# Mutating a minibinder against ribosomal protein uL5

The surface covered by this binder centred on a helix of the target, together with a neighbouring strand and the surrounding loops. It offered small hydrophobic side chains among lysines, arginines and other polar residues. The target was the large ribosomal subunit protein uL5 of Ehrlichia ruminantium.

Target sequence: MLKDLYKTQIVPSLQNKLGYSNVMQVPKIVKVCLNMGLGIRGSDSKVMNSCVRDLALIAGQKPVATSVKKSIAGFKIRKGFPIGCKVTLRNNKMYEFLERLIYVVLPREQDFKGLSINQFDGCGNISIGIKEHISFLEVDYDKIDKILGLDINIVTNAVNNKDAKLLLMEFGLPFIN

The binder, 72 residues long, lay against this surface with its first two helices.

Starting sequence: SEEERRQEDMRQHIRLVRYLLNYMQEQKRKGGPNSEYDRRYFTRMLDVFEEGDREDNDPEGLELVRQMRALL

Computed backbone of the complex, before any changes:
């Protein structure tokens, strides 16, 4: 699987390509953050509960509430009512999710042509937006209540975007040339 | 601290679960749509919650899961 692939194949390949003398210098994926932000739509109990349910199934890990500062434009969100949910995946659950993302979800996206270097934040982290969470097989497209979007943030310890891109390419994430 | 962050995450999950439990109770009171797929979907979600609550050793979370299962 991807965890074993990283240890046996990706680390040696990156060590050569990046010129590192110490394997501990080779970058790795630290965590994957999943977020479904609903904003004002989170006040609709049906939408919020669909969000929680579907994210838990996609991630395979219990989510936590997303709470933000109070609304400015006359909408009151009191006592930190949830306006979305998020999950942070590490270790085995992270690699299992990445396998589904790379081998199932992204190939099913007809509009997806590859990741752009512009999606990096400059510190080796990349954000991927999935417009329709039904692209995940864990979500039953016959029984969903509402099509929701999903934000994926892949966090690496690479020192720059170039190294992070090479790391993610070794995992099988496609990039636009 | 890491333990303080872990405890905060547990609290934020409990808030989420209580919100969901209120929704499920309201749906049952209203006699809302009873779909076998919806019941199976919630069961799968609750299995994920229960696994996490055991890993966190969170008896409040486990009790809330038991309550939600009873509503299905």
């Amino acid at each position: 699987m991807l965890k074993d692939l990283y240890k046996t194949q990706i680390v040696p390949s990156l060590q050569n390509k990046l010129g590192y003398s110490n394997v501990m210098q080779v970058p790795k994926i630290v965590k994957v953050c999943l977020n479904m932000g609903l904003g004002i739509r989170g006040s609709d109990s049906k939408v919020m509960n669909s969000c929680v349910r579907d994210l838990a199934l996609i991630a395979g890990q219990k989510p936590v509430a997303t709470s933000v500062k109070k609304s400015i434009a006359g909408f009151k969100i009191r006592k930190g009512f949830p306006i979305g949910c998020k999950v942070t995946l590490r270790n085995n659950k992270m690699y299992e999710f990445l396998e589904r993302l790379i081998y199932v979800v992204l190939p099913r996206e007809q509009d997806f042509k590859g990741l752009s270097i512009n999606q990096f934040d400059g510190c080796g982290n990349i954000s991927i937006g999935i417009k329709e969470h039904i692209s995940f097989l864990e979500v039953d497209y016959d029984k969903i209540d509402k099509i929701l979007g999903l934000d994926i943030n892949i966090v690496t310890n690479a020192v720059n975007n170039k190294d992070a891109k090479l790391l993610l390419m070794e995992f099988g994430l496609p990039f636009i040339n | 601290s890491e333990e303080e962050r872990r405890q905060e995450d547990m609290r934020q999950h409990i808030r989420l679960v209580r919100y969901l439990l209120n929704y499920m109770q309201e749906q049952k009171r209203k006699g809302g749509p009873n779909s076998e797929y919806d019941r199976r979907y919630f069961t799968r979600m609750l299995d994920v919650f229960e696994e996490g609550d055991r890993e966190d050793n969170d008896p409040e979370g486990l009790e809330l899961v038991r309550q939600m299962r009873a509503l299905l």

All structures and effects on binding described here were computed, not measured. Each mutant was built from and compared with the working design, the best one up to that point.

## Leu20Ser and Tyr23Arg

In the binder's first helix, Leu20 rested against target Asn49, and Tyr23 covered target Ser45, Lys46 and Asn49. Replacing them with serine and arginine was expected to reduce affinity greatly.

No reliable binding pose emerged. Serine offers little packing surface, and arginine may have been repelled by target Lys46, but the two effects could not be separated.

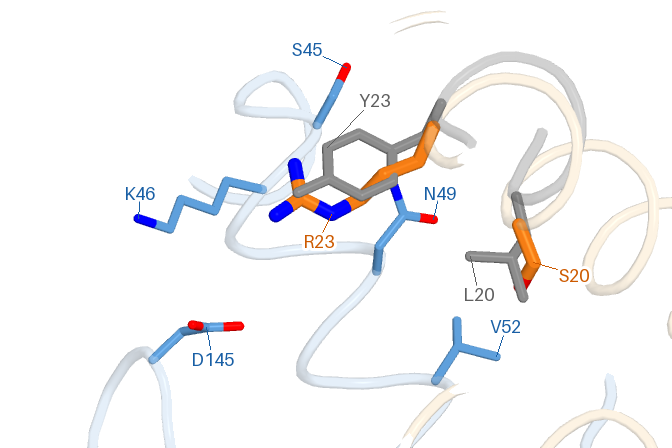
Leu20Ser and Tyr23Arg overlaid on the working design's pose near target Ser45, Lys46 and Asn49, with old side chains gray, new ones orange and target residues blue. In every panel, a dashed line is a polar contact in that particular model; a bond that most other predictions lack is treated as absent in the text.

## Tyr23Phe and Gly52Glu

This mutant removed the hydroxyl from binder Tyr23, over the target helix, and put glutamate at Gly52, a second-helix residue that grazed target Lys62. The modelled interaction became much weaker.

The binder could not be placed with confidence. Since phenylalanine keeps the aromatic ring, the loss of glycine was a plausible cause, although the hydroxyl might also have mattered.

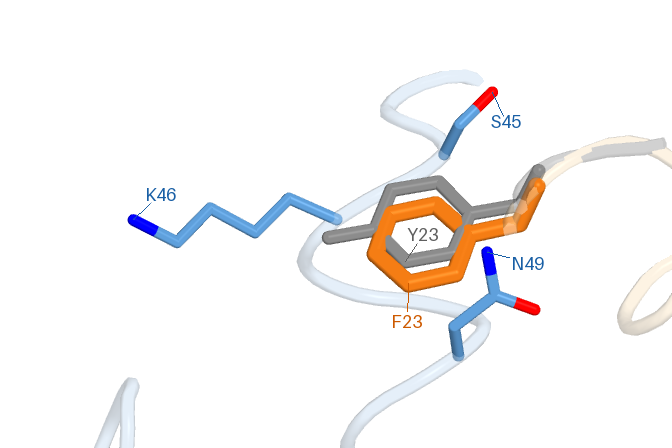
Tyr23Phe overlaid on the working design's pose, beside target Ser45, Lys46 and Asn49.

## Gln12Phe and Arg44Asp

Binder Gln12 lay along the target strand at Val64 and Ala65. Binder Arg44 leaned on target Leu57 and hydrogen-bonded to the backbone of Glu138. With phenylalanine and aspartate in their places, the mutant was a poorer predicted binder.

Its pose changed: Phe12 met target Ile102, Tyr103 and Gly172, while Asp44 found no lasting partner. The new ring may have preferred another hydrophobic patch as the original site lost an anchor.

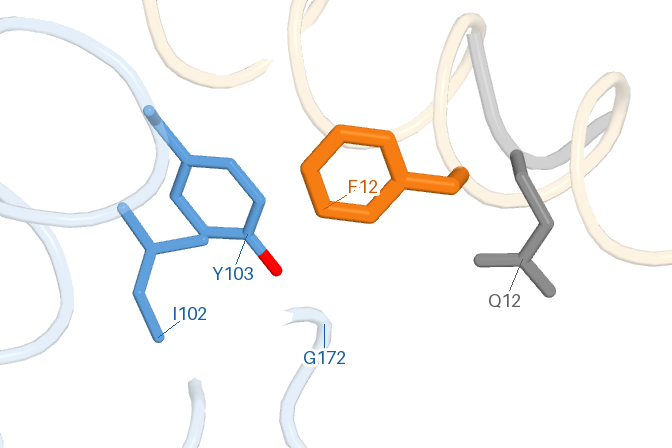
Gln12Phe near target Ile102, Tyr103 and Gly172, with the working design overlaid on the mutant's pose.

## His13Trp and Tyr23Gln

Tryptophan replaced binder His13, which touched target Lys62 and hydrogen-bonded to the backbone of Pro63. Glutamine replaced the Tyr23 ring over the target helix. Predicted affinity fell sharply.

There was no dependable pose to inspect. The larger tryptophan probably could not reproduce histidine's hydrogen-bond geometry, and glutamine lacks tyrosine's broad face.

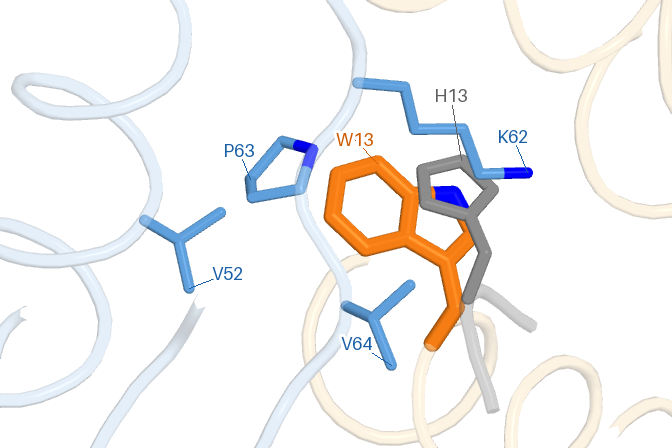
His13Trp with target Val52, Lys62, Pro63 and Val64.

## Tyr41Leu and Gly52Val

In the second helix, binder Tyr41 contacted target Arg53, Leu57 and Asp140, with a hydrogen bond to the Asp140 backbone, while binder Gly52 sat just within reach of target Lys62. Mutating them to leucine and valine gave a far poorer predicted binder.

Its position on the target was uncertain. This second setback involving Gly52 suggested that a side chain was unwelcome there, though neither mutant isolated that change.

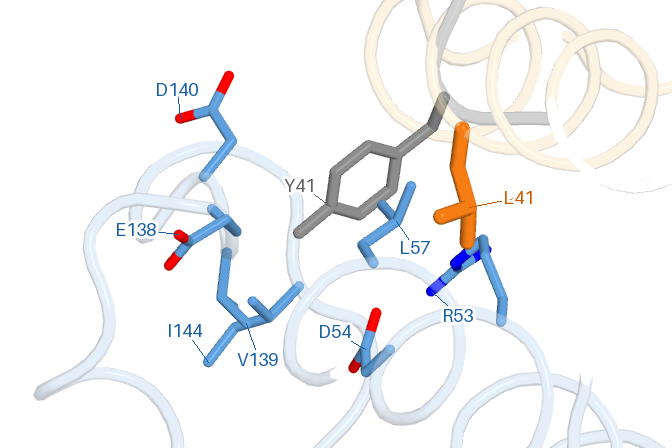
Tyr41Leu overlaid on the working design's pose, near target Arg53, Leu57 and Asp140.

## Arg15Ile and Asp53Ser

Binder Arg15, hydrogen-bonded to the backbone of target Gly80, became isoleucine. Binder Asp53, which formed a salt bridge with target Lys62, became serine. Together these mutations were expected to reduce affinity severely.

No convincing complex formed. Neutral serine cannot keep a salt bridge, which offered one explanation, but this pair alone could not show which mutation was responsible.

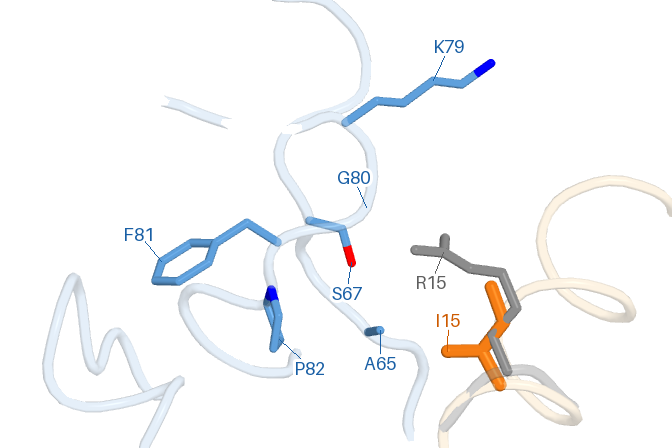
Arg15Ile with target Ala65, Gly80 and Pro82.

## Glu51His and Gly52Ala

Binder Glu51 paired with target Lys93, and its neighbour Gly52 brushed target Lys62. With histidine and alanine there, the modelled interaction got far weaker.

The pose was again unresolved. Losing the negative charge could have been enough, but the result also fitted a preference for glycine over even a small side chain.

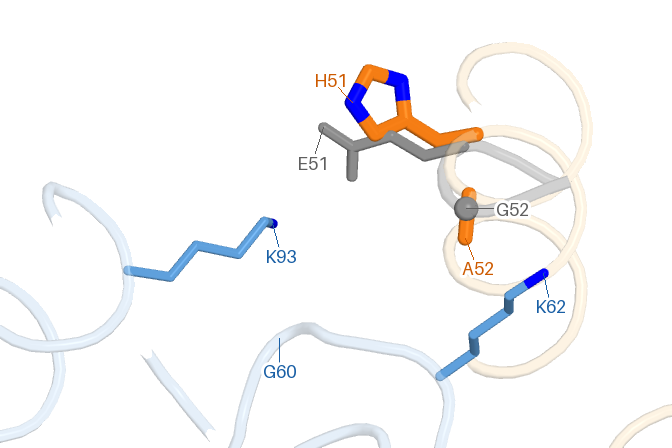
Glu51His and Gly52Ala overlaid on the working design's pose, near target Gly60, Lys62 and Lys93.

## Tyr23Trp and Arg44Phe

Tryptophan enlarged the ring at binder Tyr23, which covered target Ser45, Lys46 and Asn49. Phenylalanine replaced Arg44, which reached target Leu57 and Glu138. The pair was expected to reduce affinity.

Trp23 kept the contacts with Ser45 and Asn49 but lost Lys46. Phe44 only skimmed Leu57 and could not hydrogen-bond to Glu138. The new rings apparently fitted less closely, despite their hydrophobic surface.

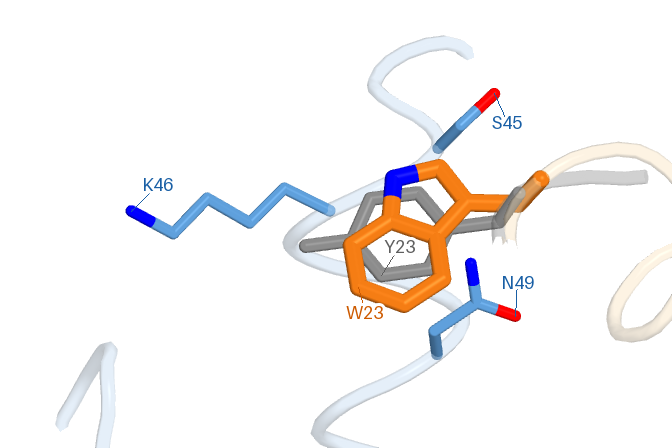
Tyr23Trp beside target Ser45, Lys46 and Asn49.

## Phe42Leu and Phe49Leu

Two second-helix phenylalanines became leucines: Phe42, which lay against target Arg53, and Phe49, which covered target Lys62 and Pro63. The result was a much poorer predicted binder.

It had no well-defined pose. Leucine is hydrophobic but smaller and not flat, so at least one position, or the two jointly, seemed to depend on a ring.

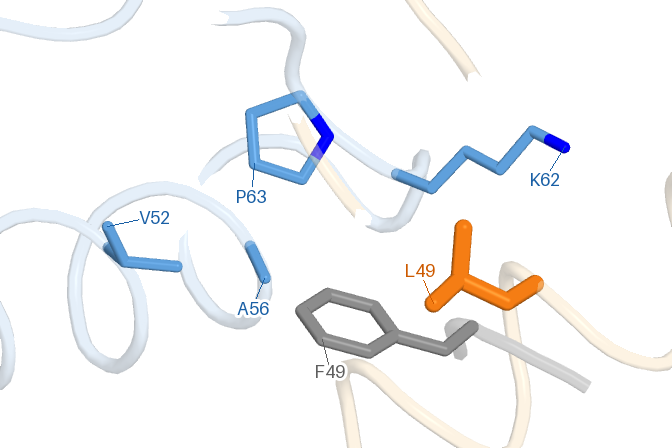
Phe49Leu overlaid on the working design's pose, with target Val52, Ala56, Lys62 and Pro63.

## His13Val and Arg44Trp

Binder His13 and Arg44 both hydrogen-bonded to the target backbone, at Pro63 and Glu138 respectively. Substituting valine and tryptophan weakened the modelled interaction greatly.

No trustworthy contacts could be read. Valine's side chain cannot form hydrogen bonds, and both a smaller and a larger replacement for His13 had now fared badly. That suggested a specific fit, although each came with a second mutation.

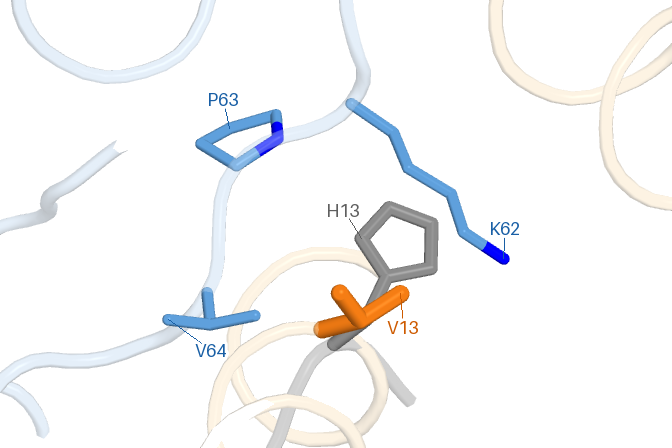
His13Val overlaid on the working design's pose, near target Lys62, Pro63 and Val64.

## Gln12Trp and Tyr23Gln

This mutant added a ring at binder Gln12, beside target Val64 and Ala65, and removed one at Tyr23, over the target helix. Affinity was expected to drop steeply.

The binder found no clear placement. Tryptophan may have crowded the strand, and glutamine may have packed less well against the helix. The starting sequence was still the working design.

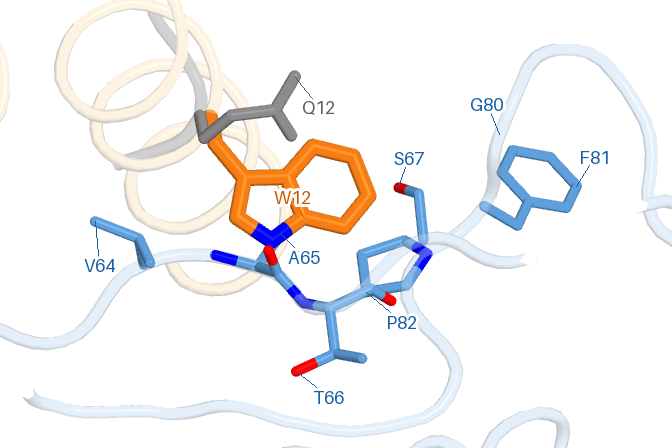
Gln12Trp overlaid on the working design's pose, near target Val64, Ala65 and Pro82.

## Arg15Ile and Phe42Leu

Two earlier mutations were combined, at binder Arg15, which reached target Gly80, and Phe42, which contacted target Arg53. The modelled interaction got stronger, and this mutant became the working design.

Ile15 gave up the hydrogen bond and settled against target Ala65, while Leu42 kept the Arg53 contact. A compact nonpolar side chain plausibly suited the alanine. In hindsight, Asp53Ser and Phe49Leu were the likelier causes of the earlier losses, a reminder that one mutation can hide another's value.

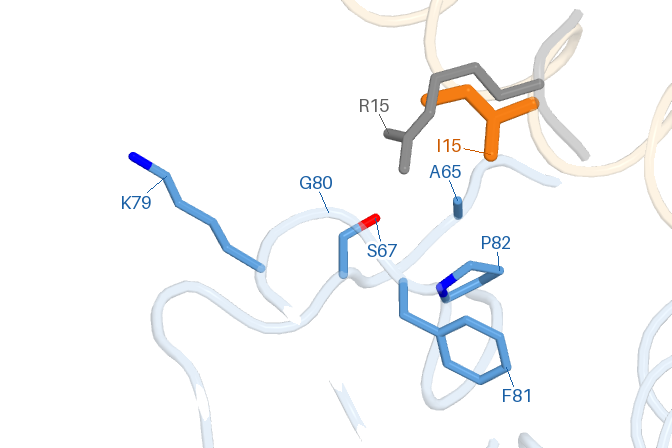
Arg15Ile beside target Ala65, Gly80 and Pro82.

## Tyr41Leu and Val48Ile

In the new working design, binder Tyr41 touched target Arg53 and Leu57 and hydrogen-bonded to Asp54. Binder Val48 sat against target Gly60 and Gln61. Changing them to leucine and isoleucine was expected to enhance affinity, and both mutations were kept.

Leu41 stayed on Arg53, and Ile48 added Leu57 to valine's contacts. Elsewhere, binder Gln12 gained contact with target Ala65. Isoleucine's extra carbon probably filled space between the target's helix and loop. The tolerance of Leu41 also cast more suspicion on its earlier partner, Gly52Val.

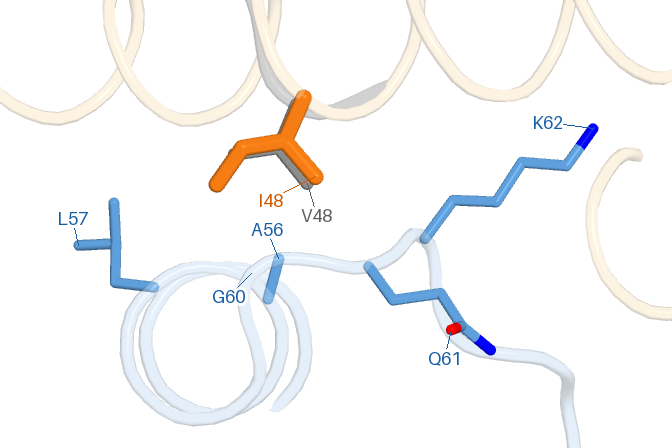
Val48Ile with target Leu57, Gly60 and Gln61.

## Tyr19Ile and Leu20Gln

Binder Tyr19, by now resting on target Pro82, became isoleucine, and Leu20, against target Asn49, became glutamine. This mutant was a better predicted binder and took over as the working design.

Ile19 retained the Pro82 contact. Gln20 hydrogen-bonded to Asn49 and packed against both it and target Val52, although binder Tyr37 lost a hydrogen bond to target Asp140. Glutamine likely had the length to pack while pairing with asparagine's amide, a reach the earlier serine lacked. Its contribution could not be separated from that of Ile19.

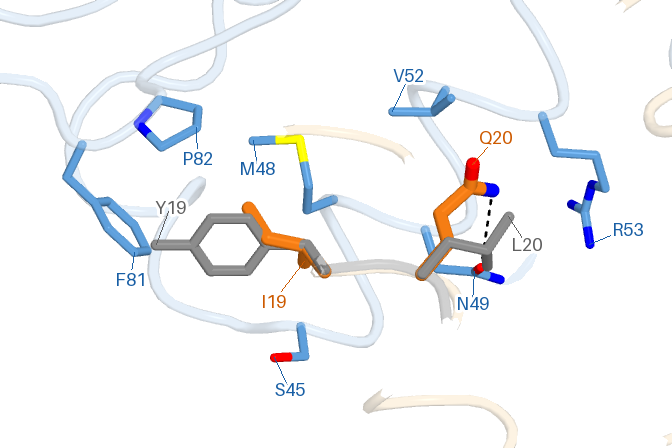
Tyr19Ile and Leu20Gln with target Asn49, Val52 and Pro82.

## Arg44Ala and Asp56Ser

Binder Arg44 lay against target Leu57, and binder Asp56 formed a salt bridge with target Lys62. Shortening them to alanine and serine made the modelled interaction weaker.

Ala44 scarcely reached Leu57, and Ser56 held Lys62 through a hydrogen bond instead. Reduced packing, the lost charge pairing or both could have explained the decline.

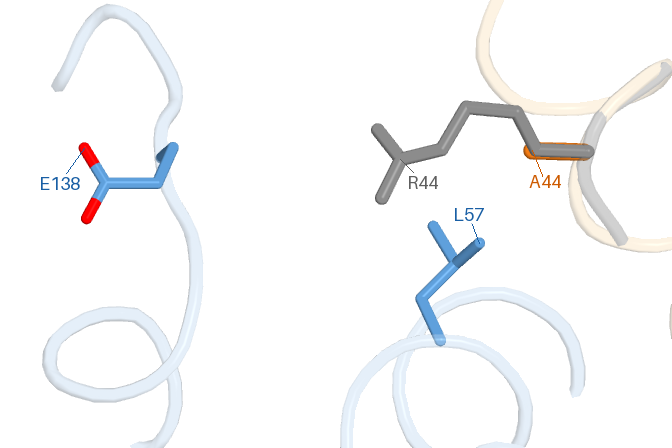
Arg44Ala near target Leu57 and Glu138.

## Gln12Met and Leu16Arg

Binder Gln12 contacted target Val64 and Ala65, sharing a backbone-to-backbone hydrogen bond with the latter. Binder Leu16 nestled among target Val52, Pro63, Val64, Ala65 and Pro82. Introducing methionine and arginine was expected to reduce affinity drastically, and neither was kept.

No credible pose remained. Placing arginine's charge in a nonpolar hollow was the likeliest cause, though methionine may have contributed.

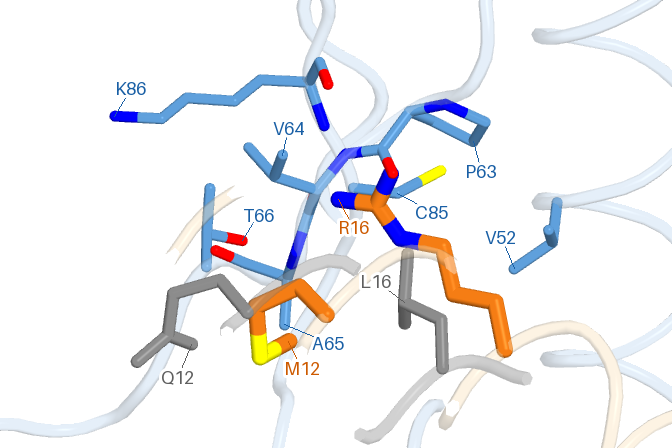
Gln12Met and Leu16Arg overlaid on the working design's pose, near target Val52, Pro63, Val64 and Ala65.

## The resulting design

The best design carried Arg15Ile, Tyr19Ile, Leu20Gln, Tyr41Leu, Phe42Leu and Val48Ile. It was a far better predicted binder than the start, with a confidently modelled interface.

Final sequence: SEEERRQEDMRQHIILVRIQLNYMQEQKRKGGPNSEYDRRLLTRMLDIFEEGDREDNDPEGLELVRQMRALL

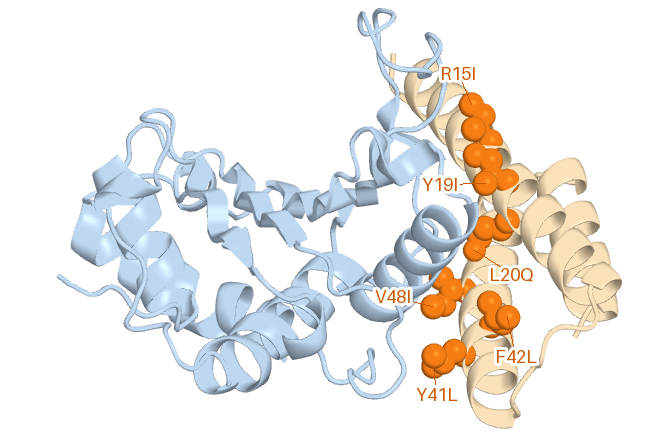
The final complex, with the target pale blue, the binder pale orange and side chains that differ from the start as orange spheres.

## What the predictions favored

On the binder's first helix, the predictions favored Leu16 in the hydrophobic hollow, with isoleucines at 15 and 19 against target Pro82. Around these, His13 bonded to the backbone of target Pro63, Gln20 paired with target Asn49, Gln12 followed the strand and Tyr23 covered the helix.

On the second helix, they favored aliphatic side chains at 41, 42 and 48 along target Arg53, Leu57 and the following loop, with a long arginine at 44 and an aromatic ring at 49. Acidic residues complemented the target's lysines, with binder Glu51 facing Lys93, and binder Asp53 and Asp56 facing Lys62.

The predictions disfavored a charge at binder position 16, large rings at 12, loss of those acidic residues, and replacement of His13, Tyr23, Arg44, Phe49 or Gly52. Because every mutant carried two mutations, each of these single-position preferences remained an inference.